Mutating a nanobody against a Zixibacteria STAS/SEC14 domain-containing protein

The target is a STAS/SEC14 domain-containing protein from a candidate division Zixibacteria bacterium: MSGWHLEYSIDVDPEIRVVYEKIFGVWRISTAESFVKDYEVEVASLIKKPWARLCDLTNWKTAYPEVVDIIGQHLVWCKEHNMVWSVNVINNPVTYGQLQRMFDKGGTRKISKTFRTRSEADQFLREKGFAKKSSTTPWG

The starting nanobody, numbered sequentially along its chain: EVQLVESGGGLVQAGGSLGLSCSASGLTIRLFRMGWYRQAPGKQREFVARIWLFTSEEYADTVKGRFTISRDNAKNTVYLQMNSLKPEDTAVYYCSSRLSADDTYWGQGTLVTVSS

Predicted starting complex, target first:
């Protein structure tokens, strides 16, 4: 586990083709740089076919203004590399505003969905076809 | 305001090399995708190379292995090193900066002519 960070985690499920992200704390330029570099490595096997992200933002406090530009560029990259849904779990009005600006800069607003709970976000992705095969049921 | 100024264009013999530069002002290139496009007379503008914020570089198939995009963040400058040039590479080369999904800035272009 190289690249350990307290401000985020990135977990890829290659079977259902969802990238699970958890975001914590206050993000600086260095945090965003590390995240984007890790992300592009982690998702390399997915980018030739449709995939989705599910981002848990419930522990995210804020980001420096330059981070909005960096994540906007990252979202442009994701969309250009076959990301078809950007699903977010968020319940803080302050961070919601920053997230909306990121969607705008990334051109992903039409494919971005926000929910207050992880369960709702998971259900949305299942309904869009991002689910485990019928012979197995992921509980939770 | 954002300005992109290309330089380094000129006449070069087939098989030769040429380096292009794009000096940026009004933005910090470290934070934005930068790229090179080209347009030959009577043809559509086509993608040549782009460099994403930190690590990813992408090239058109027609230039892979011959062209290299790079950046120097301290000088706020993007480069395109062109090797093994062919007459088909003759075009006006444009630097671009993608500030957001809806905002792309272009330089005025620099002419590259590759003679037989």
């Amino acid at each position: 586990m190289s690249g350990w960070h307290l401000e985020y985690s990135i977990d890829v499920d290659p079977e259902i083709r969802v990238v699970y992200e958890k975001i914590f704390g206050v993000w600086r330029i260095s945090t965003a740089e590390s995240f984007v570099k890790d992300y592009e490595v982690e998702v390399a096997s997915l980018i030739k076919k449709p995939w989705a992200r599910l981002c848990d933002l419930t522990n995210w406090k804020t980001a420096y203004p330059e981070v909005v530009d960096i994540i906007g560029q990252h979202l442009v990259w994701c969309k250009e590399h076959n990301m078809v849904w950007s699903v977010n779990v968020i319940n803080n009005p302050v961070t919601y505003g920053q997230l909306q600006r990121m969607f705008d800069k990334g051109g992903t607003r039409k494919i971005s969905k926000t929910f207050r709970t992880r369960s709702e976000a998971d259900q949305f992705l299942r309904e869009k076809g991002f689910a485990k095969k019928s012979s197995t049921t992921p509980w939770g | 305001e954002v300005q992109l100024v290309e330089s380094g264009g000129g006449l070069v013999q087939a098989g030769g090399s040429l380096g292009l530069s794009c000096s940026a002002s009004g933005l910090t290139i470290r934070l934005f995708r930068m790229g090179w496009y080209r347009q030959a007379p009577g043809k559509q503008r086509e993608f040549v190379a782009r460099i994403w914020l930190f690590t990813s570089e992408e090239y058109a198939d027609t230039v892979k292995g011959r062209f290299t995009i790079s950046r120097d963040n301290a000088k706020n400058t993007v480069y395109l090193q062109m090797n093994s040039l062919k007459p088909e590479d003759t075009a006006v080369y444009y630097c671009s900066s993608r500030l957001s999904a809806d905002d792309t800035y272009w330089g005025q272009g620099t002419l590259v002519t590759v003679s037989s």

All structures and binding effects here are computed by a model, and none is measured.

Round 1. In CDR2, the binder's Trp52 goes to Leu and Thr55 to His. Trp52 lies against target Val76, Trp77 and Glu80, while Thr55 touches target Lys37 and hydrogen-bonds to Glu40. Placed in the starting design, the pair seems very unfavorable to predicted binding. The model cannot place the variant reliably. Losing the broad indole surface is a plausible cause, though His55 may contribute.

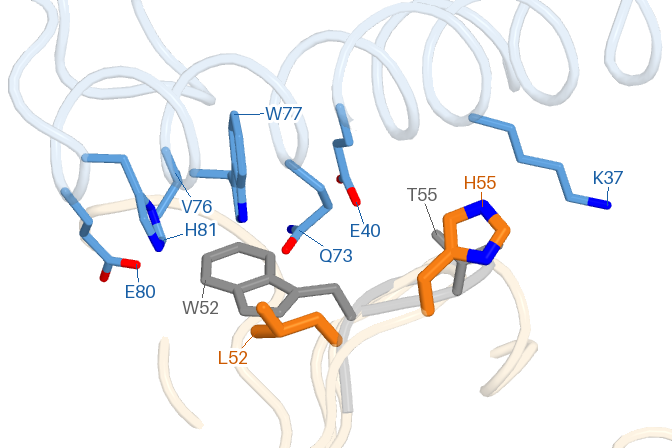
Trp52 to Leu and Thr55 to His near target Lys37, Glu40, Trp77 and Glu80, with old side chains gray, new ones orange and target residues blue. The close-ups each come from a single predicted structure, whose polar contacts are dashed; the text counts only contacts that most of the models share.

Round 2. Ser56 goes to Asn in CDR2 and Arg98 to Glu in CDR3. Ser56 grazes target Glu40 and Trp77; Arg98 has a backbone hydrogen bond with target Gln73 and a salt bridge to Glu80. Together the mutations strongly disfavor modelled binding. No dependable pose emerges. I suspect repulsion between the new carboxylate and target Glu80, but Asn56 is not tested separately.

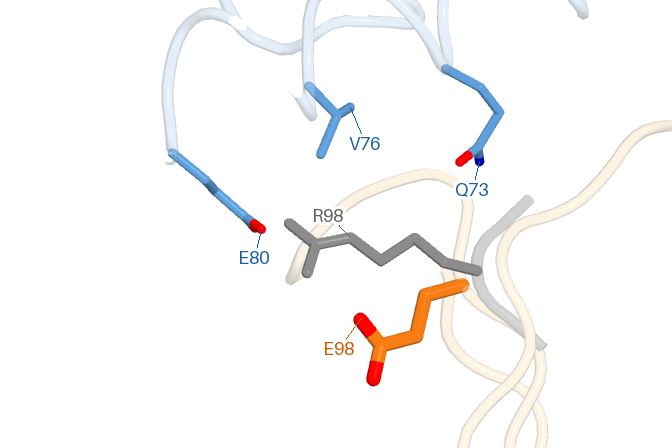
Arg98 to Glu beside target Gln73, Val76 and Glu80.

Round 3. Ala101 goes to His in CDR3. The alanine rests on target Gly106 and makes a backbone-to-backbone hydrogen bond with Lys105. Of the two designs, the better predicted binder is the running best, still the starting sequence. His101 keeps both interactions and also reaches target Gly107, so the contacts don't explain the drop.

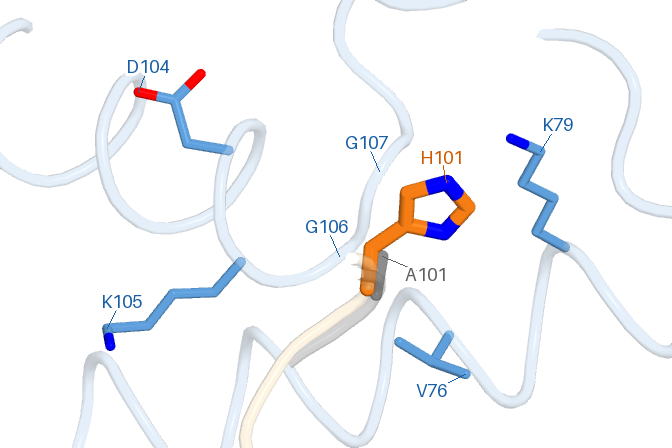
Ala101 to His beside target Lys105, Gly106 and Gly107.

Round 4. Phe32 goes to Asn in CDR1 and Leu53 to Trp in CDR2. Phe32 covers target Asp69 and Gln73, and Leu53 meets Ile70 and Gln73 on the same helix. In this model, the pair appears to leave the binder much worse at binding. Its placement becomes uncertain. Asn may cover too little of the helix, Trp may crowd it, or both.

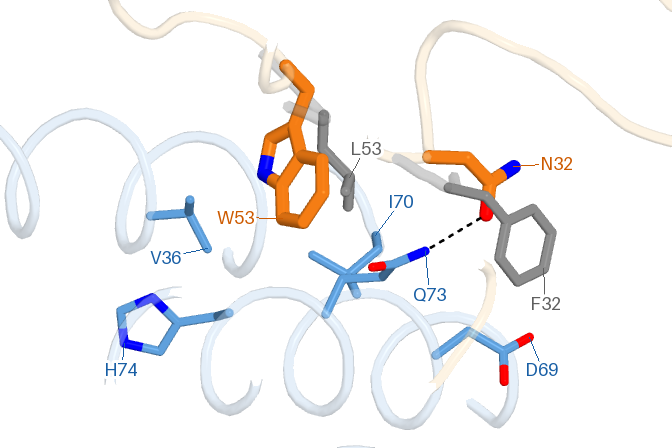
Leu53 to Trp and Phe32 to Asn around target Asp69, Ile70 and Gln73.

Round 5. Leu31 goes to Phe in CDR1 and Thr104 to Leu in CDR3. Leu31 touches target Glu66 and Ile70, while Thr104 has no consistent contact. Predicted binding improves, and this becomes the running best. Phe31 keeps those partners and adds target Ile29, plausibly filling a hydrophobic patch better. Leu104 stays off the target, though an indirect contribution is possible. The gain comes despite losses: binder Phe54 leaves target Ile70, Arg98 loses its salt bridge, and Leu99 loses its backbone hydrogen bond with target Gln73. Binder Glu58 also ends up near the like-charged target Glu80.

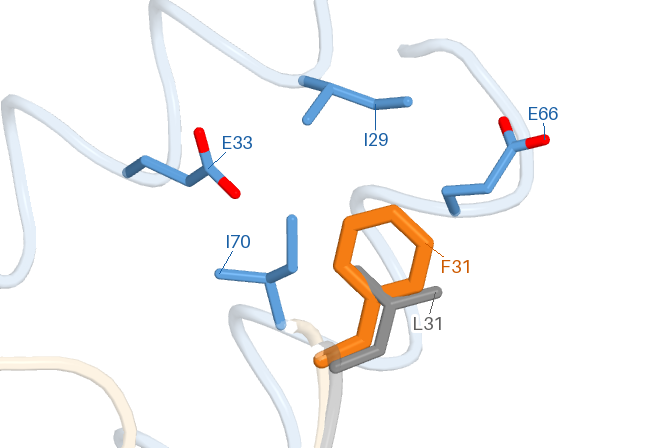
Leu31 to Phe among target Ile29, Glu66 and Ile70.

Round 6. Arg98 goes to Met. The arginine now lies against target Val76 and retains its backbone hydrogen bond with Gln73. Placed in the running best, Met seems favorable to predicted binding, and it is carried forward. Both interactions persist. With the salt bridge already gone, a flexible, uncharged side chain probably suits the hydrophobic valine better.

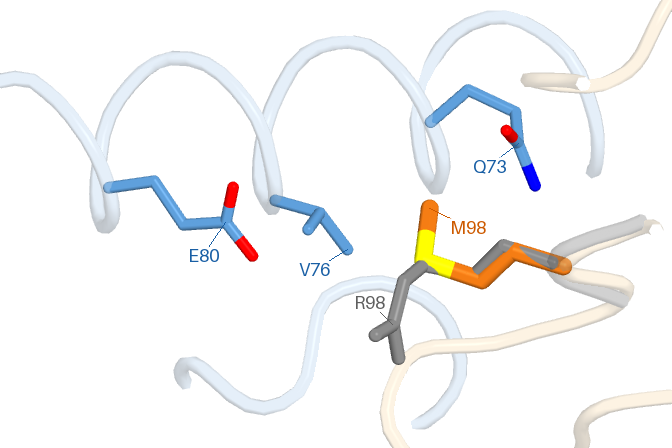
Arg98 to Met beside target Gln73, Val76 and Glu80.

Round 7. Phe32, which sits on target Asp69 and Gln73, goes to Trp. This mutation strongly disfavors computed binding. Trp32 touches the same residues, but binder Ala101 comes away from target Gly106 while Phe54 regains target Ile70. The larger ring may nudge the whole binder, although these small shifts hardly explain so large a drop.

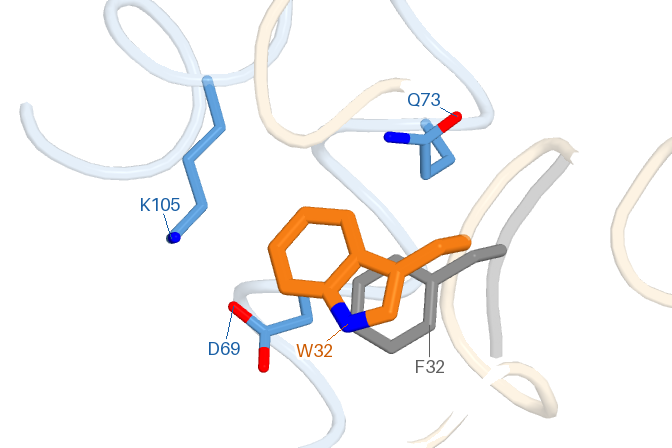
Phe32 to Trp near target Asp69, Gln73 and Lys105.

Round 8. Trp52 goes to Met and Thr55 to Arg. Trp52 spans target Val76, Trp77 and Glu80, and Thr55 hydrogen-bonds to target Glu40. Between this variant and the running best, the model prefers the running best. Arg55 forms a salt bridge with target Glu40, hydrogen-bonds to His74 and leans on Trp77. However, Met52 holds no lasting contact, and binder Leu53 loses target Gln73. The new interactions apparently cannot make up for the missing indole.

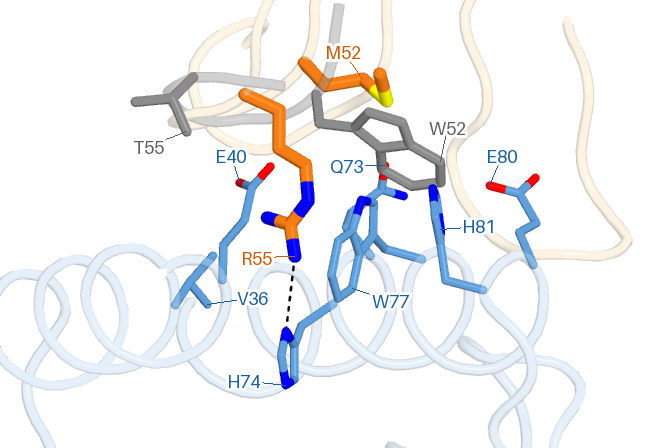
Thr55 to Arg and Trp52 to Met near target Glu40, His74, Trp77 and Glu80.

Round 9. In CDR1, Arg30 goes to Asn and Arg33 to Gln. They form salt bridges with target Glu33 and Glu80 respectively, and Arg33 also has a backbone hydrogen bond with target Gln73. The binder comes out much worse at binding in the model. Asn30 loses touch with the target, and Gln33 keeps only the backbone bond. Binder Arg50 picks up target Glu80, but that seems a poor replacement for the positive charges removed from this acidic surface.

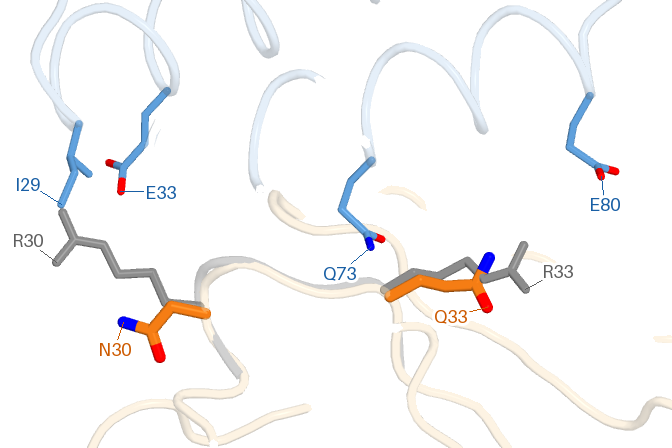
Arg33 to Gln and Arg30 to Asn near target Glu33, Gln73 and Glu80.

Round 10. Phe54 goes to Ala and Thr55 to Gly, both in CDR2. Phe54 rests against target Glu33, Val36 and Lys37, and Thr55 hydrogen-bonds to target Glu40. Predicted binding improves, making this the running best. Ala54 touches target Val36, Lys37 and Glu40, while Gly55 has no persistent partner. A smaller, more flexible loop tip may settle more comfortably against this largely charged helix, though neither mutation can be credited alone.

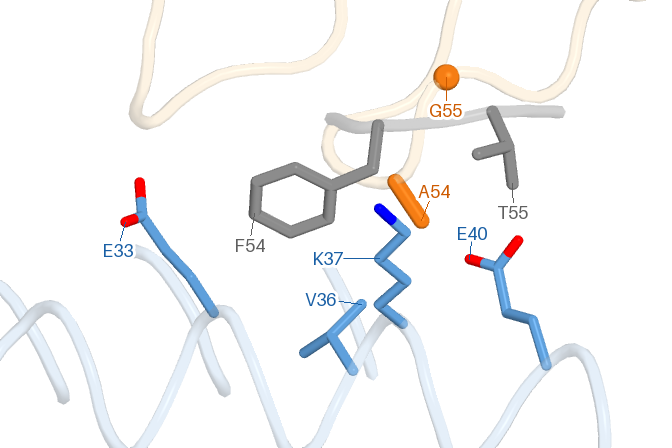
Phe54 to Ala and Thr55 to Gly facing target Glu33, Val36, Lys37 and Glu40.

Round 11. Arg33 goes to Phe, and Glu58 in CDR2 to Asp. Arg33 bonds with target Gln73 and Glu80; Glu58 hydrogen-bonds to target His81 and sits near Glu80. In the running best, the pair seems very unfavorable to modelled binding. The model finds no trustworthy arrangement. Phe cannot pair with a carboxylate, and the shorter Asp may fall short of the histidine.

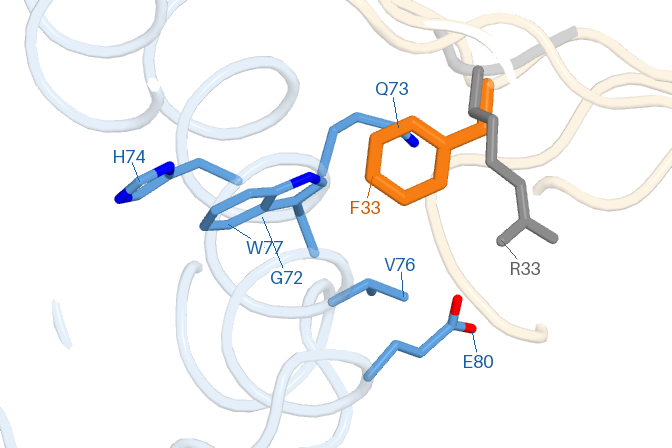
Arg33 to Phe, laid onto the earlier design's pose, near target Gln73, Val76 and Glu80.

Round 12. Phe32 goes to Tyr, and Arg50 in CDR2 to Ile. Phe32 covers target Asp69 and Gln73, while Arg50 only brushes target Glu80. The pair has a roughly neutral influence on predicted binding, so the running best stays. Tyr32 preserves the ring contacts and adds a hydrogen bond to target Asp69, and Ile50 sits clear of the target. Both may be tolerated, or a gain and a loss may cancel.

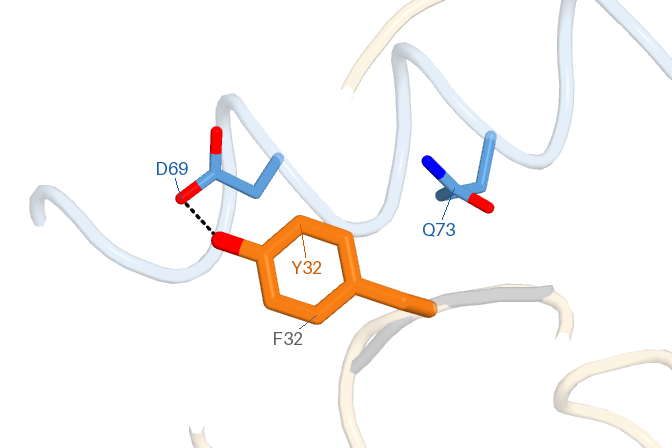
Phe32 to Tyr against target Asp69 and Gln73.

Round 13. Ala101, which touches target Gly106 and pairs with the backbone of Lys105, goes to Gly. Of the two, the running best is expected to bind better. Gly101 retains the hydrogen bond but loses target Gly106. Since His also fell short, a methyl group may be just the right size here.

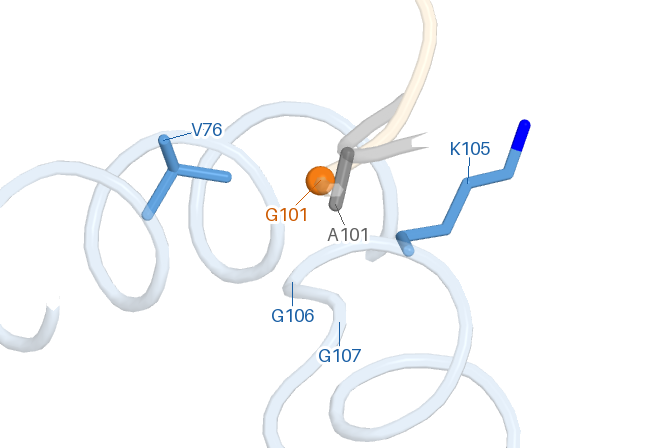
Ala101 to Gly beside target Lys105 and Gly106.

Round 14. Arg33 goes to Ala, and Leu99 in CDR3 to Tyr. Arg33 engages target Gln73 and Glu80, while Leu99 merely skims target Gln73 and Lys105. In this model, the pair appears to leave the binder worse at binding. Ala33 keeps the backbone hydrogen bond, and Tyr99 is as peripheral as the leucine. The missing salt bridge to target Glu80 is the likelier cause.

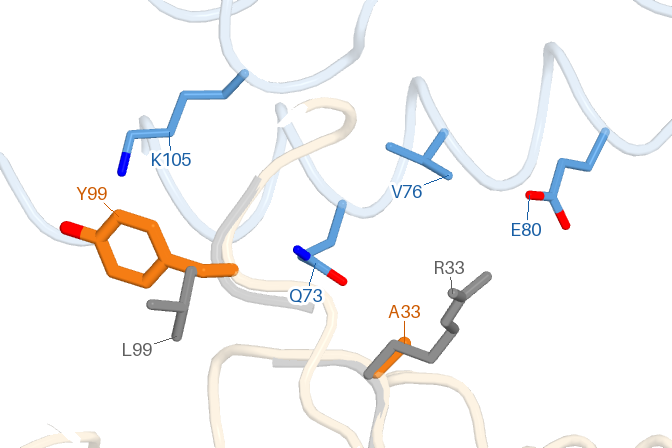
Arg33 to Ala and Leu99 to Tyr near target Gln73, Glu80 and Lys105.

Round 15. Phe31 goes to Met and Phe32 to Thr. The first ring contacts target Ile29, Glu66 and Ile70, and the second target Asp69 and Gln73. Computed binding suffers. Met31 keeps the isoleucines but loses target Glu66, and Thr32 just grazes target Gln73. These side chains probably cover the helical surface less fully than the rings do.

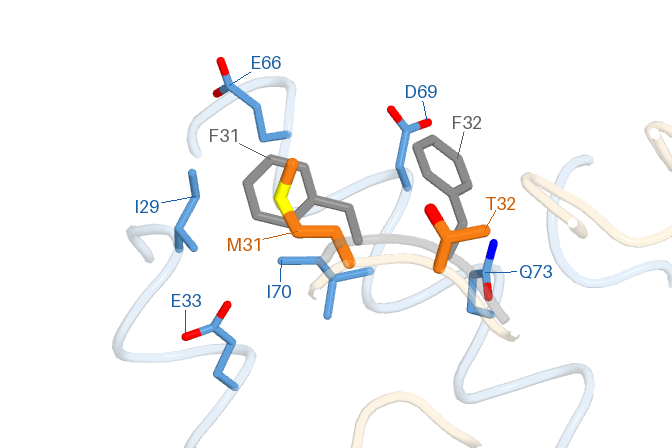
Phe31 to Met and Phe32 to Thr near target Ile29, Glu66, Asp69, Ile70 and Gln73.

Round 16. Leu99, in light contact with target Gln73 and Lys105, goes to Gly. Placed in the running best, this seems very unfavorable to predicted binding. Gly99 still brushes target Gln73, and so little lost contact doesn't account for the result. Glycine may loosen CDR3, which has to position binder Met98 and Ala101.

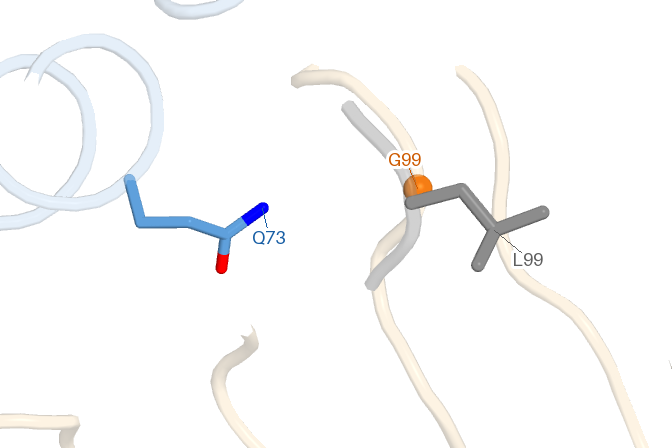
Leu99 to Gly next to target Gln73.

Round 17. Phe32 goes to Asn and Trp52 to Glu. Phe32 lies on target Asp69 and Gln73, and Trp52 on target Val76, Trp77, Glu80 and His81. The combination strongly disfavors modelled binding. Asn32 makes only glancing contact with target Gln73, while Glu52 touches target Trp77 and brings its negative charge near Glu80. Binder Arg33 settles against target Gln73 and Glu58 moves away from target Glu80, but lost aromatic surface and new repulsion probably outweigh both.

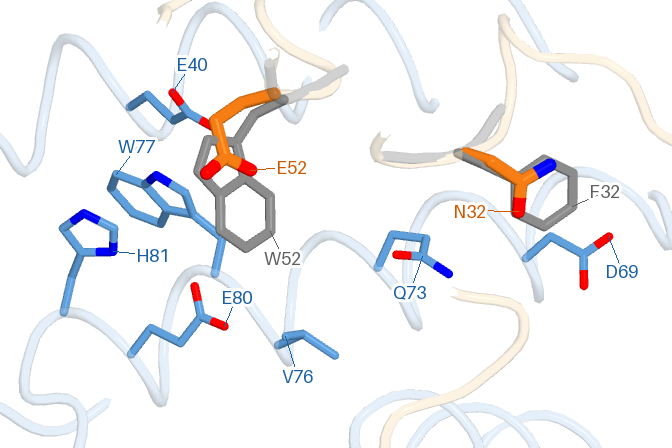
Trp52 to Glu and Phe32 to Asn near target Asp69, Gln73, Trp77 and Glu80.

The best design overall comes from round 10 and carries Leu31 to Phe, Phe54 to Ala, Thr55 to Gly, Arg98 to Met and Thr104 to Leu. It is predicted to bind far better than the start, with a confidently modelled interface: EVQLVESGGGLVQAGGSLGLSCSASGLTIRFFRMGWYRQAPGKQREFVARIWLAGSEEYADTVKGRFTISRDNAKNTVYLQMNSLKPEDTAVYYCSSMLSADDLYWGQGTLVTVSS

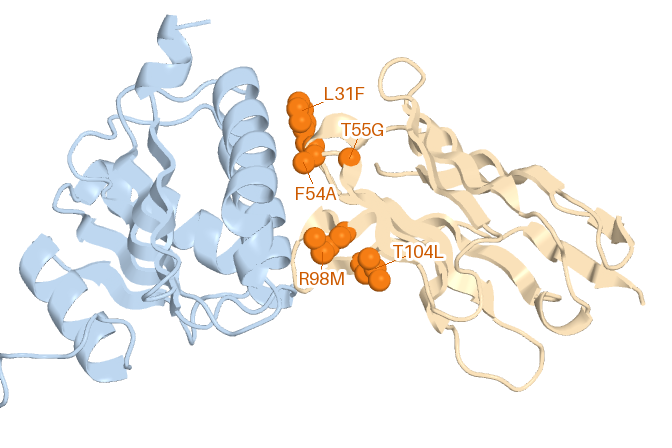
The final complex, with the target pale blue, the binder pale orange and side chains that differ from the start as orange spheres.

So what does this target want? The predictions favor aromatic side chains laid across its helices: Phe31 on target Ile29, Glu66 and Ile70, Phe or perhaps Tyr at 32 on target Asp69 and Gln73, and Trp52 on target Val76 through His81. Binder Leu53 sits between them on target Ile70 and Gln73. The predictions also favor keeping Arg30 and Arg33 opposite target Glu33 and Glu80, although the evidence for these arginines and for Trp52 comes from paired mutations.

At 54 and 55, the favored pair is small, with neighboring Ser56 hydrogen-bonding to target Glu40 in the final model. In CDR3, the preferences are uncharged Met98 against target Val76, a retained Leu99, and Ala101 beside target Lys105 and Gly106. The changes to avoid, on these predictions, are Trp or small polar residues at 32, Gly at 99, His or Gly at 101, and probably any new acidic side chain at 52 or 98, close to target Glu80.